The starting design is a 92-residue minibinder that lays two helices against a DUF4352 domain-containing protein from Candidatus Dojkabacteria.

Target sequence: MLMTGCSFEKEIEMLTPEWIDSSGSEAEVRLQDLSALIKVNRYATAVDTDDDLQLVLFELEIVNLSNNYFPCSSSFFTIGIGESDFTQAEYLPNNLLIEDLPVKEIYINESCQGVIAFWLPIDSDTSDIALEFNGYYREATKYRIDFN

Starting binder: RRRRRRRRRRRRRRERRRRLRRLLKEFIELFFQRLDEFVEVAKKIAKNPSKRDKKKLKRIFAEIVLLFRMIIRLLEELREAEEEEEDDDDED

The two are predicted to dock like this:
């Protein structure tokens, strides 16, 4: 097993997000009869700017409040600015080290934690970002998650 | 009064089964929606491979597995709830 000793990514500086501790409140969300408590622990904006894009990160904690498993996935979340909605970024910079929000079942009285990410237009006013939980459903109730 | 107590008990059990069936239906619909998305992303990768789309495919697959596990658990829970109804009907 020589692979671990030979893989150097020389001259790549690691990006360290400038995390901001969240001053938002916890939000209770529902997925039919399932429910969870969602908290943004911290967030970061303007991380790794492309010419037209900035990366925005949210570190989430999701606590299952249900008497059944609650499904955890970043696909439940969107952000909006005005009339535009954005879904999670499908790619991240190679030099960004974060712990992704897992795709898993959250058992009764358990929680999960991890980061979700979104690409936004570079000129977006980040003070107008609305983080929302809307589940998998295109017509589901939207739940605002306060983070600032 | 005794009839009202029996009706409330039966109503609560029917409501539980109804909620389980609704939740099951929704996860089944999501499961197939994710399968369709999986196919569309796979077609896109076949035409024009990209690291971005390959990561998306991996995430969709993980969500399909998640939904499948949720569906199996709900089916087992619904089966148990239906067996409880049959036992109560025999006793009553």

On the binder's first helix, Phe27 rests against target Leu31, Leu34 and Pro71. On the second, Leu66 sits among target Pro71, Val103, Lys104 and Glu105, while Glu63 hydrogen-bonds to target Ser73 and Ser75. Binder Arg69 and Arg73 form salt bridges with target Glu105. Every structure and binding effect here is computed rather than measured.

## Variant 1

Could you check whether p.Arg59Met/p.Ala62Thr/p.Leu66Ile/p.Met70Phe gives the target a stronger partner than the starting design?

No, it is predicted to give a far weaker one. Binder Arg59 had hydrogen-bonded to target Ser74, and the other three residues covered the patch around target Pro71 and Val103. Added branching and bulk may fit poorly there, but no reliable pose emerges to show it.

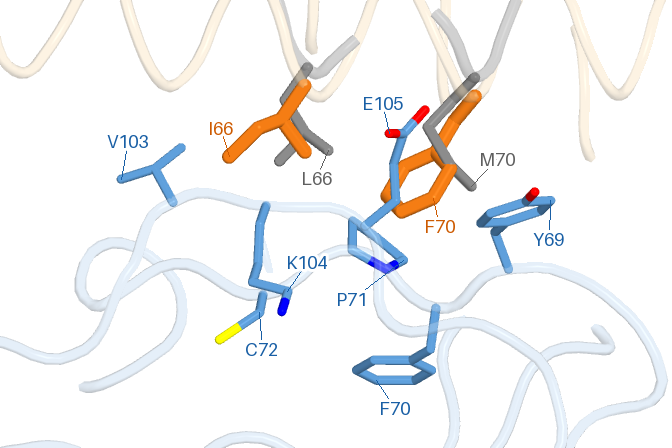
Binder p.Leu66Ile/p.Met70Phe is overlaid on the earlier pose near target Tyr69, Pro71 and Val103, with old side chains gray, new ones orange and target residues blue. Throughout, dashed lines are the polar contacts of just the one model drawn; some don't hold up in repeat predictions, and the text doesn't count them.

## Variant 2

True or false: p.Leu30Phe/p.Arg59Gln/p.Met70Asn binds less tightly than the starting design.

True; predicted binding is far weaker. Binder Leu30 had touched target Tyr137, and binder Met70 had lain against target Tyr69, Pro71 and Glu105. Polar asparagine may suit that largely nonpolar contact badly, although the variant cannot be placed with confidence.

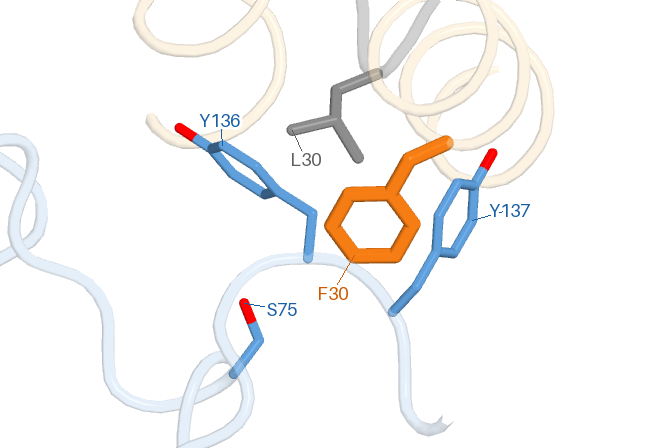
Binder p.Leu30Phe appears beside target Ser75, Tyr136 and Tyr137.

## Variant 3

How would you describe the impact of p.Lys55Asn/p.Leu66Ala/p.Leu67Met on binding?

Strongly negative, the prediction says. Binder Lys55 and Leu67 had little or no target contact, so suspicion falls on Leu66, whose space alanine is too small to fill. The new contacts are uncertain.

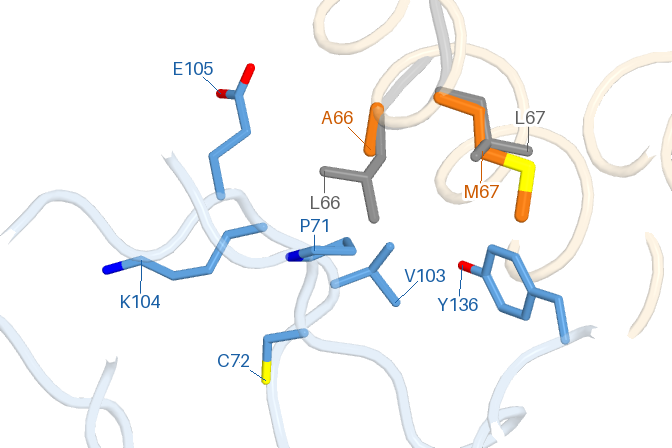
Binder p.Leu66Ala/p.Leu67Met is overlaid on the earlier pose near target Pro71, Val103 and Tyr136.

## Variant 4

Is it true that p.Arg16His/p.Leu67Phe/p.Arg73Leu would leave binding unaffected?

No, binding is predicted to rise. Binder Phe67 reaches target Phe76, where leucine made no lasting contact. Binder Leu73 stays against target Tyr69 but gives up arginine's salt bridge to target Glu105, which binder Met70 also stops touching. Binder position 16 remains unengaged. The aromatic contact may outweigh those losses, though no substitution is tested alone. All three are carried forward in the best design so far.

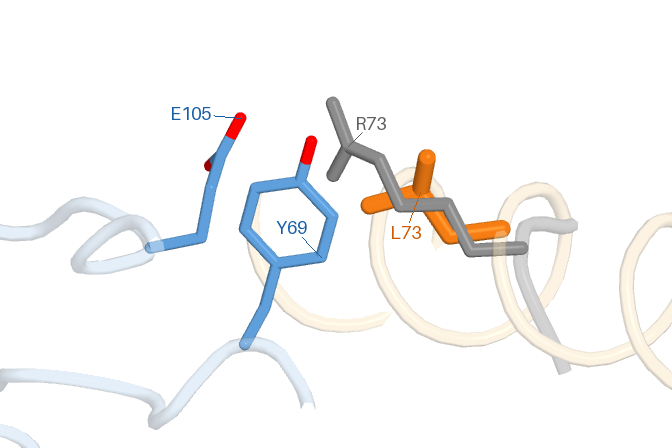
Binder p.Arg73Leu appears beside target Tyr69 and Glu105.

## Variant 5

State whether p.Leu20Pro/p.Arg34Lys/p.Arg52Gln/p.Arg59Tyr is favourable or unfavourable for binding.

Unfavourable, as modelled. Binder Tyr59 trades arginine's contact with target Glu90 for target Tyr91, Asp100 and Val103. Binder Lys34 and Gln52 hydrogen-bond to target Ser75 and the Tyr91 backbone, respectively. These gains do not explain the decline. Binder Pro20, which loses a faint contact with target Asn68, may disturb the first helix, since proline cannot donate a backbone hydrogen bond.

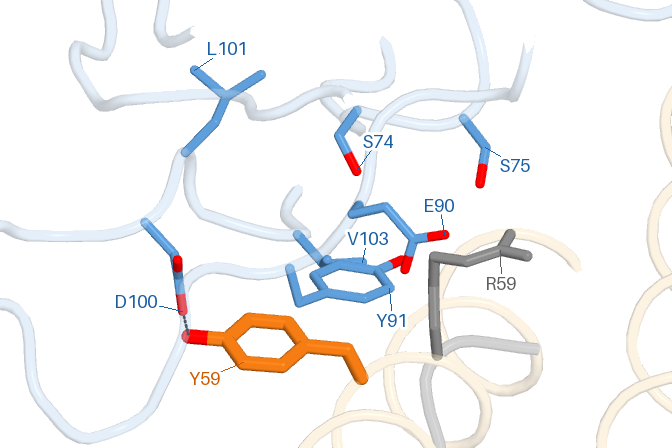
Binder p.Arg59Tyr appears among target Glu90, Tyr91, Asp100 and Val103.

## Variant 6

Does p.Glu29Met/p.Gln33Met/p.Glu63Lys give the target a stronger partner than the best design so far?

No, a much weaker one is expected. Of the replaced binder residues, only Glu63 held the target steadily, through target Ser73 and Ser75. Lysine reverses its charge and cannot accept hydrogen bonds from those hydroxyls. That is a plausible cause, though no dependable pose confirms it.

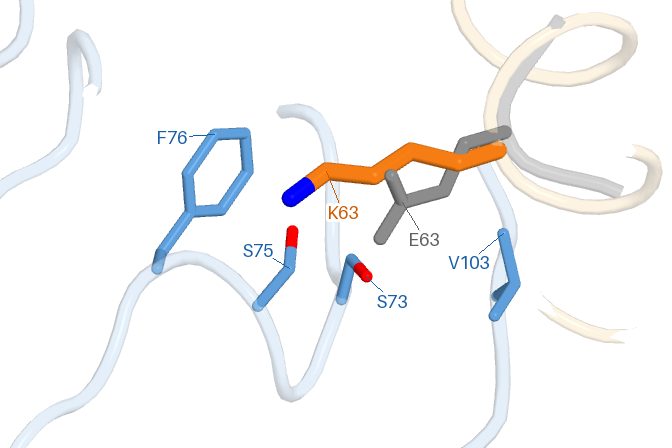
Binder p.Glu63Lys is overlaid on the earlier pose near target Ser73 and Ser75.

## Variant 7

True or false: p.Arg22Phe/p.Arg34Tyr/p.Leu66Arg binds less tightly than the best design so far.

True, by a wide predicted margin. Phenylalanine cannot keep binder Arg22's salt bridge to target Asp33, and binder Arg66 would bring a long, charged side chain against target Pro71 and Val103. Binder Arg34 had no stable contact to lose. Either of the first two effects could matter, but the pose is unresolved.

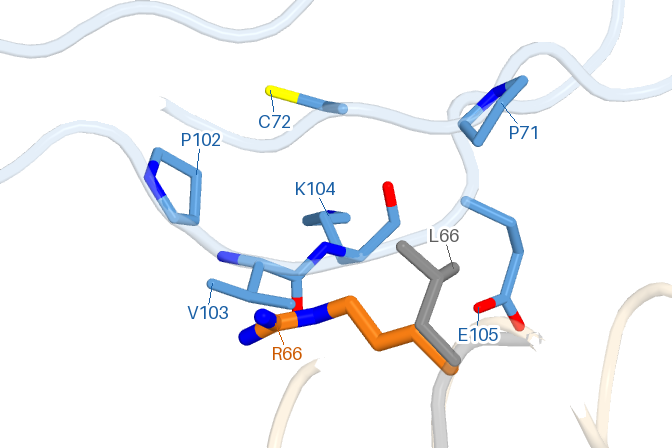
Binder p.Leu66Arg is overlaid on the earlier pose near target Pro71, Val103 and Lys104.

## Variant 8

What is the impact of p.Arg34Leu/p.Lys51Arg/p.Leu66Ile/p.Glu77Met on binding?

It is computed to be strongly negative. Binder Ile66 loses leucine's contact with target Pro71, and binder Met77 loses glutamate's hydrogen bond to target Asn68. Binder Leu34 now meets target Tyr136 and binder Arg51 grazes target Asn94, apparently without making up the difference.

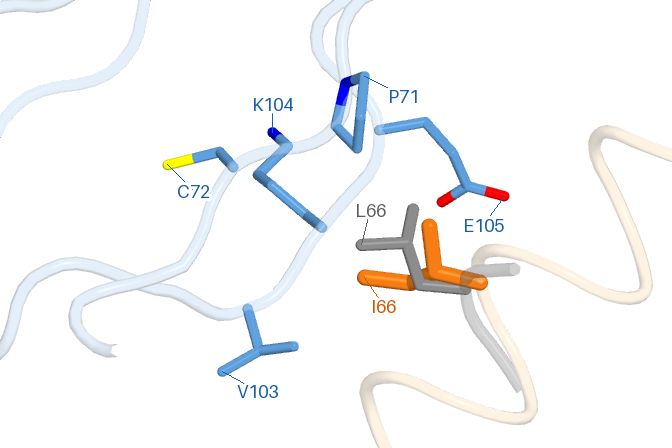
Binder p.Leu66Ile appears among target Pro71, Val103, Lys104 and Glu105.

## Variant 9

Would p.Phe27Tyr/p.Glu29Asp/p.Leu73Met/p.Glu77Lys leave binding unaffected?

No, predicted binding drops. Binder Tyr27 keeps target Pro71 but loses target Leu31 and Leu34, perhaps because its hydroxyl suits those nonpolar neighbours poorly. Binder Lys77 forfeits the hydrogen bond to target Asn68, although binder Met73 now touches that residue. Binder position 29 stays out of contact.

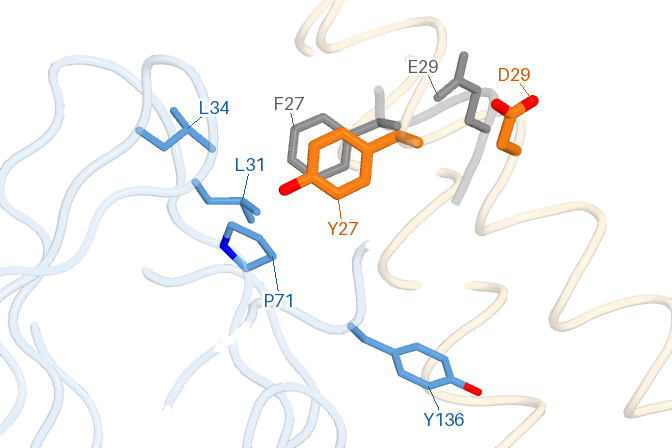
Binder p.Phe27Tyr/p.Glu29Asp is shown with target Leu31, Leu34 and Pro71.

## Variant 10

Is p.Glu26Gln/p.Lys55Glu/p.Glu63Leu/p.Leu66Val favourable or unfavourable for binding?

Highly unfavourable, by prediction. The binder shifts: position 26 moves from target Gln32 to Val103, and position 63 leaves the target serines for Asn68 and Tyr69. Binder Val66 only brushes the surface, and Glu55 has no lasting partner. Losing the serine hydrogen bonds while shortening Leu66 may remove what held the helices in place.

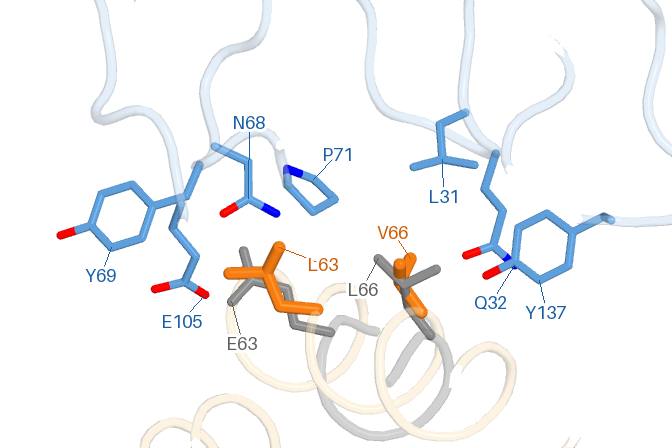
Binder p.Glu63Leu/p.Leu66Val appears near target Asn68, Tyr69 and Pro71, with the old binder overlaid on the new pose.

## Variant 11

Could you check whether p.Leu20Val/p.Leu66Ile makes a stronger partner than the best design so far?

No, the modelled partner is far weaker. Binder Val20 loses only a glancing contact with target Asn68, and binder Ile66 touches the same residues as leucine did. The contacts do not explain so large a fall. Isoleucine branches closer to the backbone, which may compromise the fit or the helix.

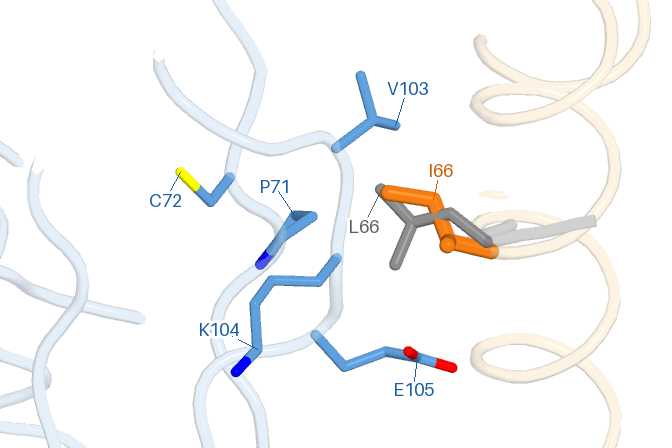
Binder p.Leu66Ile is shown with target Pro71, Val103, Lys104 and Glu105.

## Variant 12

True or false: p.Glu26Lys/p.Lys55Arg/p.Glu63Trp/p.Phe67Met binds less tightly than the best design so far.

True; it is expected to bind much less tightly. The binder gives up the glutamates that bonded to target Gln32, Ser73 and Ser75, along with the ring that met target Phe76; its Lys55 was only marginally involved. Without a trustworthy pose, these losses remain possible causes.

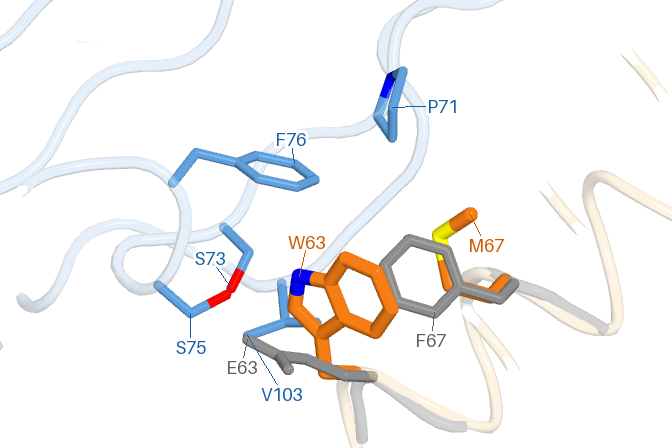
Binder p.Glu63Trp/p.Phe67Met is overlaid on the earlier pose near target Ser73, Ser75 and Phe76.

## Variant 13

How would you describe the impact of p.Arg59Leu/p.Val65Gly on binding?

Positive, according to the prediction. Binder Leu59 lies against target Tyr91, where arginine had leaned on target Glu90. Binder Arg52 now forms a salt bridge with that glutamate and touches target Trp119. Leucine may suit the aromatic ring while leaving room for this pairing. Binder position 65 contacts the target neither before nor after, but could act indirectly. Both substitutions are carried forward.

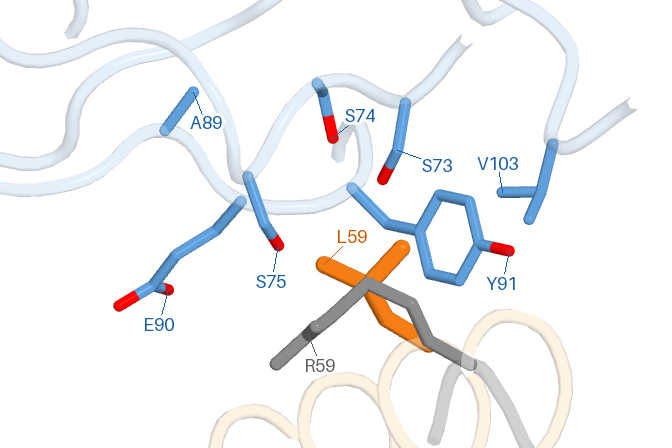
Binder p.Arg59Leu appears beside target Glu90, Tyr91 and Val103.

## Variant 14

Is it true that p.Leu20Glu/p.Gln33Met/p.Glu63Leu would leave binding unaffected?

No, computed binding falls steeply. Binder Leu20 and Gln33 had only skimmed the target, whereas Glu63 hydrogen-bonded to target Ser73, Ser75 and Tyr136. A leucine side chain cannot make those bonds, which may be why no convincing pose emerges.

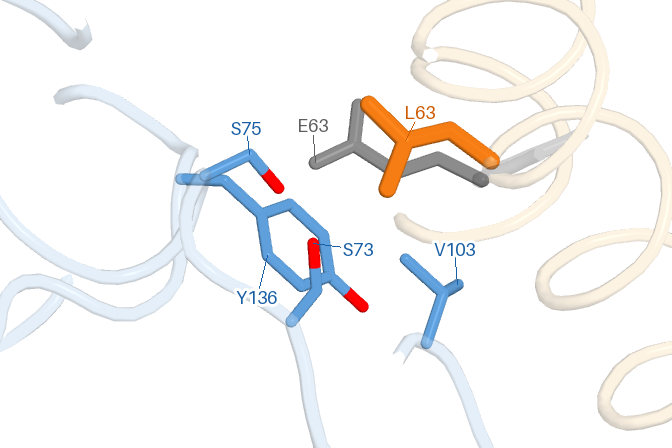
Binder p.Glu63Leu appears beside target Ser73, Ser75 and Tyr136.

## Variant 15

State whether p.Arg19Ser/p.Lys43Glu is favourable or unfavourable for binding.

Neither; the prediction looks neutral. Binder Ser19 replaces arginine's packing against target Asp33 with a hydrogen bond, possibly an even trade. Binder position 43 remains out of contact, and binder Arg52 loses target Trp119. The variant is not kept.

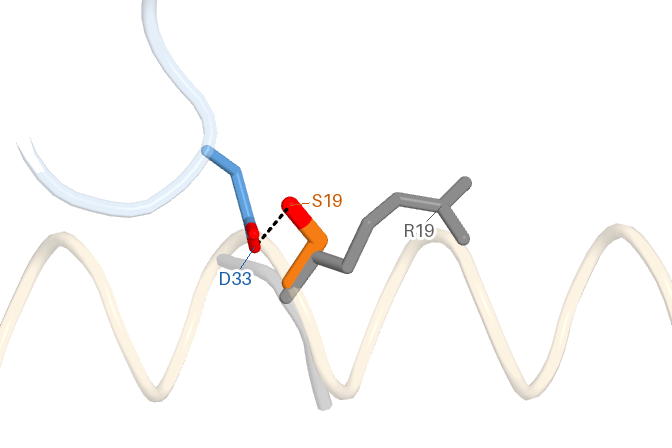
Binder p.Arg19Ser appears beside target Asp33.

## Variant 16

Does p.Phe27Met/p.Leu66Ser give the target a stronger partner than the best design so far?

No, a far weaker one is predicted. Binder Phe27 and Leu66 had met target Pro71 from separate helices. Flexible methionine and small, polar serine probably cover that nonpolar surface less well, though their placement is uncertain.

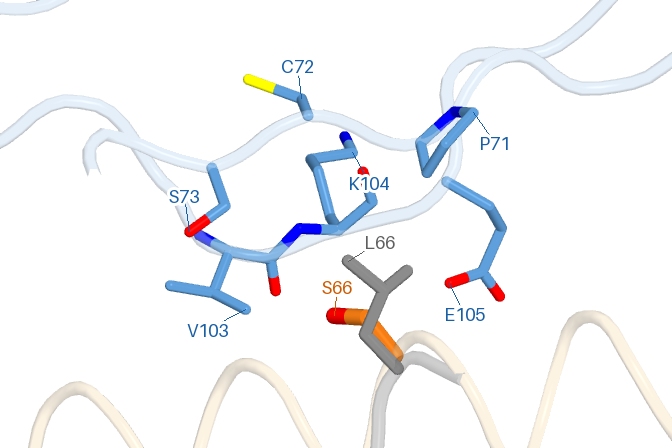
Binder p.Leu66Ser is overlaid on the earlier pose near target Pro71, Val103 and Glu105.

## Variant 17

True or false: p.Phe27Leu/p.Leu30Ala/p.Glu63Arg binds less tightly than the best design so far.

True; modelled binding is much weaker. Smaller side chains replace binder Phe27, by target Pro71, and binder Leu30, by target Tyr136 and Tyr137. Arginine also removes the hydrogen-bond acceptor facing the target serines. Each could hurt, and the binder has no reliable placement.

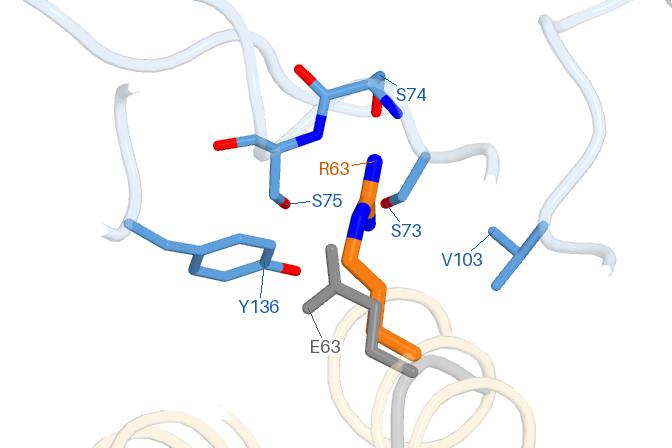
Binder p.Glu63Arg is overlaid on the earlier pose near target Ser73, Ser75 and Tyr136.

## Variant 18

What is the impact of p.Arg19Ser/p.Leu20Ser/p.Ala62Asp/p.Met70Leu on binding?

It is predicted to be positive. Binder Ser19, Ser20 and Asp62 make hydrogen bonds that their predecessors lacked, to target Asp33, Asn68 and Tyr91, respectively. Binder Leu70 keeps methionine's contacts with target Tyr69 and Pro71 and adds Glu105. Elsewhere, binder His16 reaches target Asn67, while binder Phe27 leaves target Leu31 and Leu34.

The added polar pairings and retained nonpolar cover may together explain the gain. Since p.Arg19Ser also appears in a neutral variant, it is unlikely to be the sole cause. All four substitutions are kept.

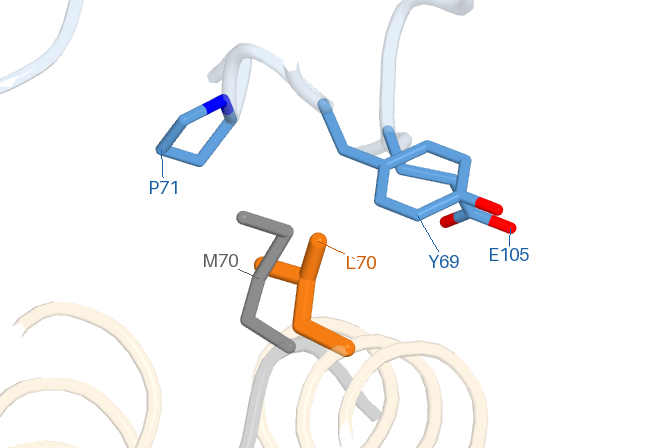
Binder p.Met70Leu appears beside target Tyr69, Pro71 and Glu105.

## What this target wants

The best design overall is variant 18, which also carries the substitutions of variants 4 and 13. It is predicted to bind far better than the starting design, with a confidently modelled interface.

Final binder: RRRRRRRRRRRRRREHRRSSRRLLKEFIELFFQRLDEFVEVAKKIAKNPSKRDKKKLKLIFDEIGLFFRLIILLLEELREAEEEEEDDDDED

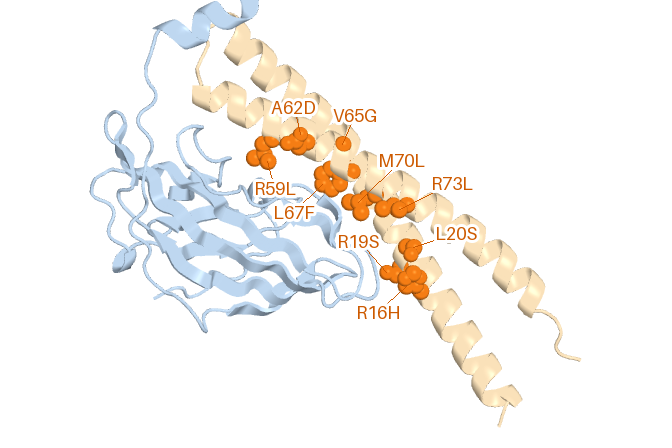
The whole final complex shows the target in pale blue and the binder in pale orange, with side chains that differ from the start as orange spheres.

The predictions most consistently favour two binder residues: Leu66, a nonpolar side chain fitted against target Pro71 and Val103 to Glu105, and Glu63, a hydrogen-bond acceptor for target Ser73 and Ser75 that also pairs with target Arg138 in the final design. Every variant altering either fares far worse, although each carries other substitutions too.

Around that centre, they favour nonpolar binder side chains on the target's rings: Phe27 on Pro71, Leu30 and Phe67 on Tyr136, Leu59 on Tyr91, and Leu70 and Leu73 on Tyr69. Polar binder residues complete the interface, with Ser20 and Asp62 hydrogen-bonding to target Asn68 and Tyr91, and Arg22, Arg52 and Arg69 pairing with target Asp33, Glu90 and Glu105.

In the binder, the predictions argue against a positive or hydrophobic residue at 63, and against a smaller, charged or differently branched one at 66, even isoleucine. More tentatively, they discourage replacing Phe27 or Glu77, or putting proline in the first helix.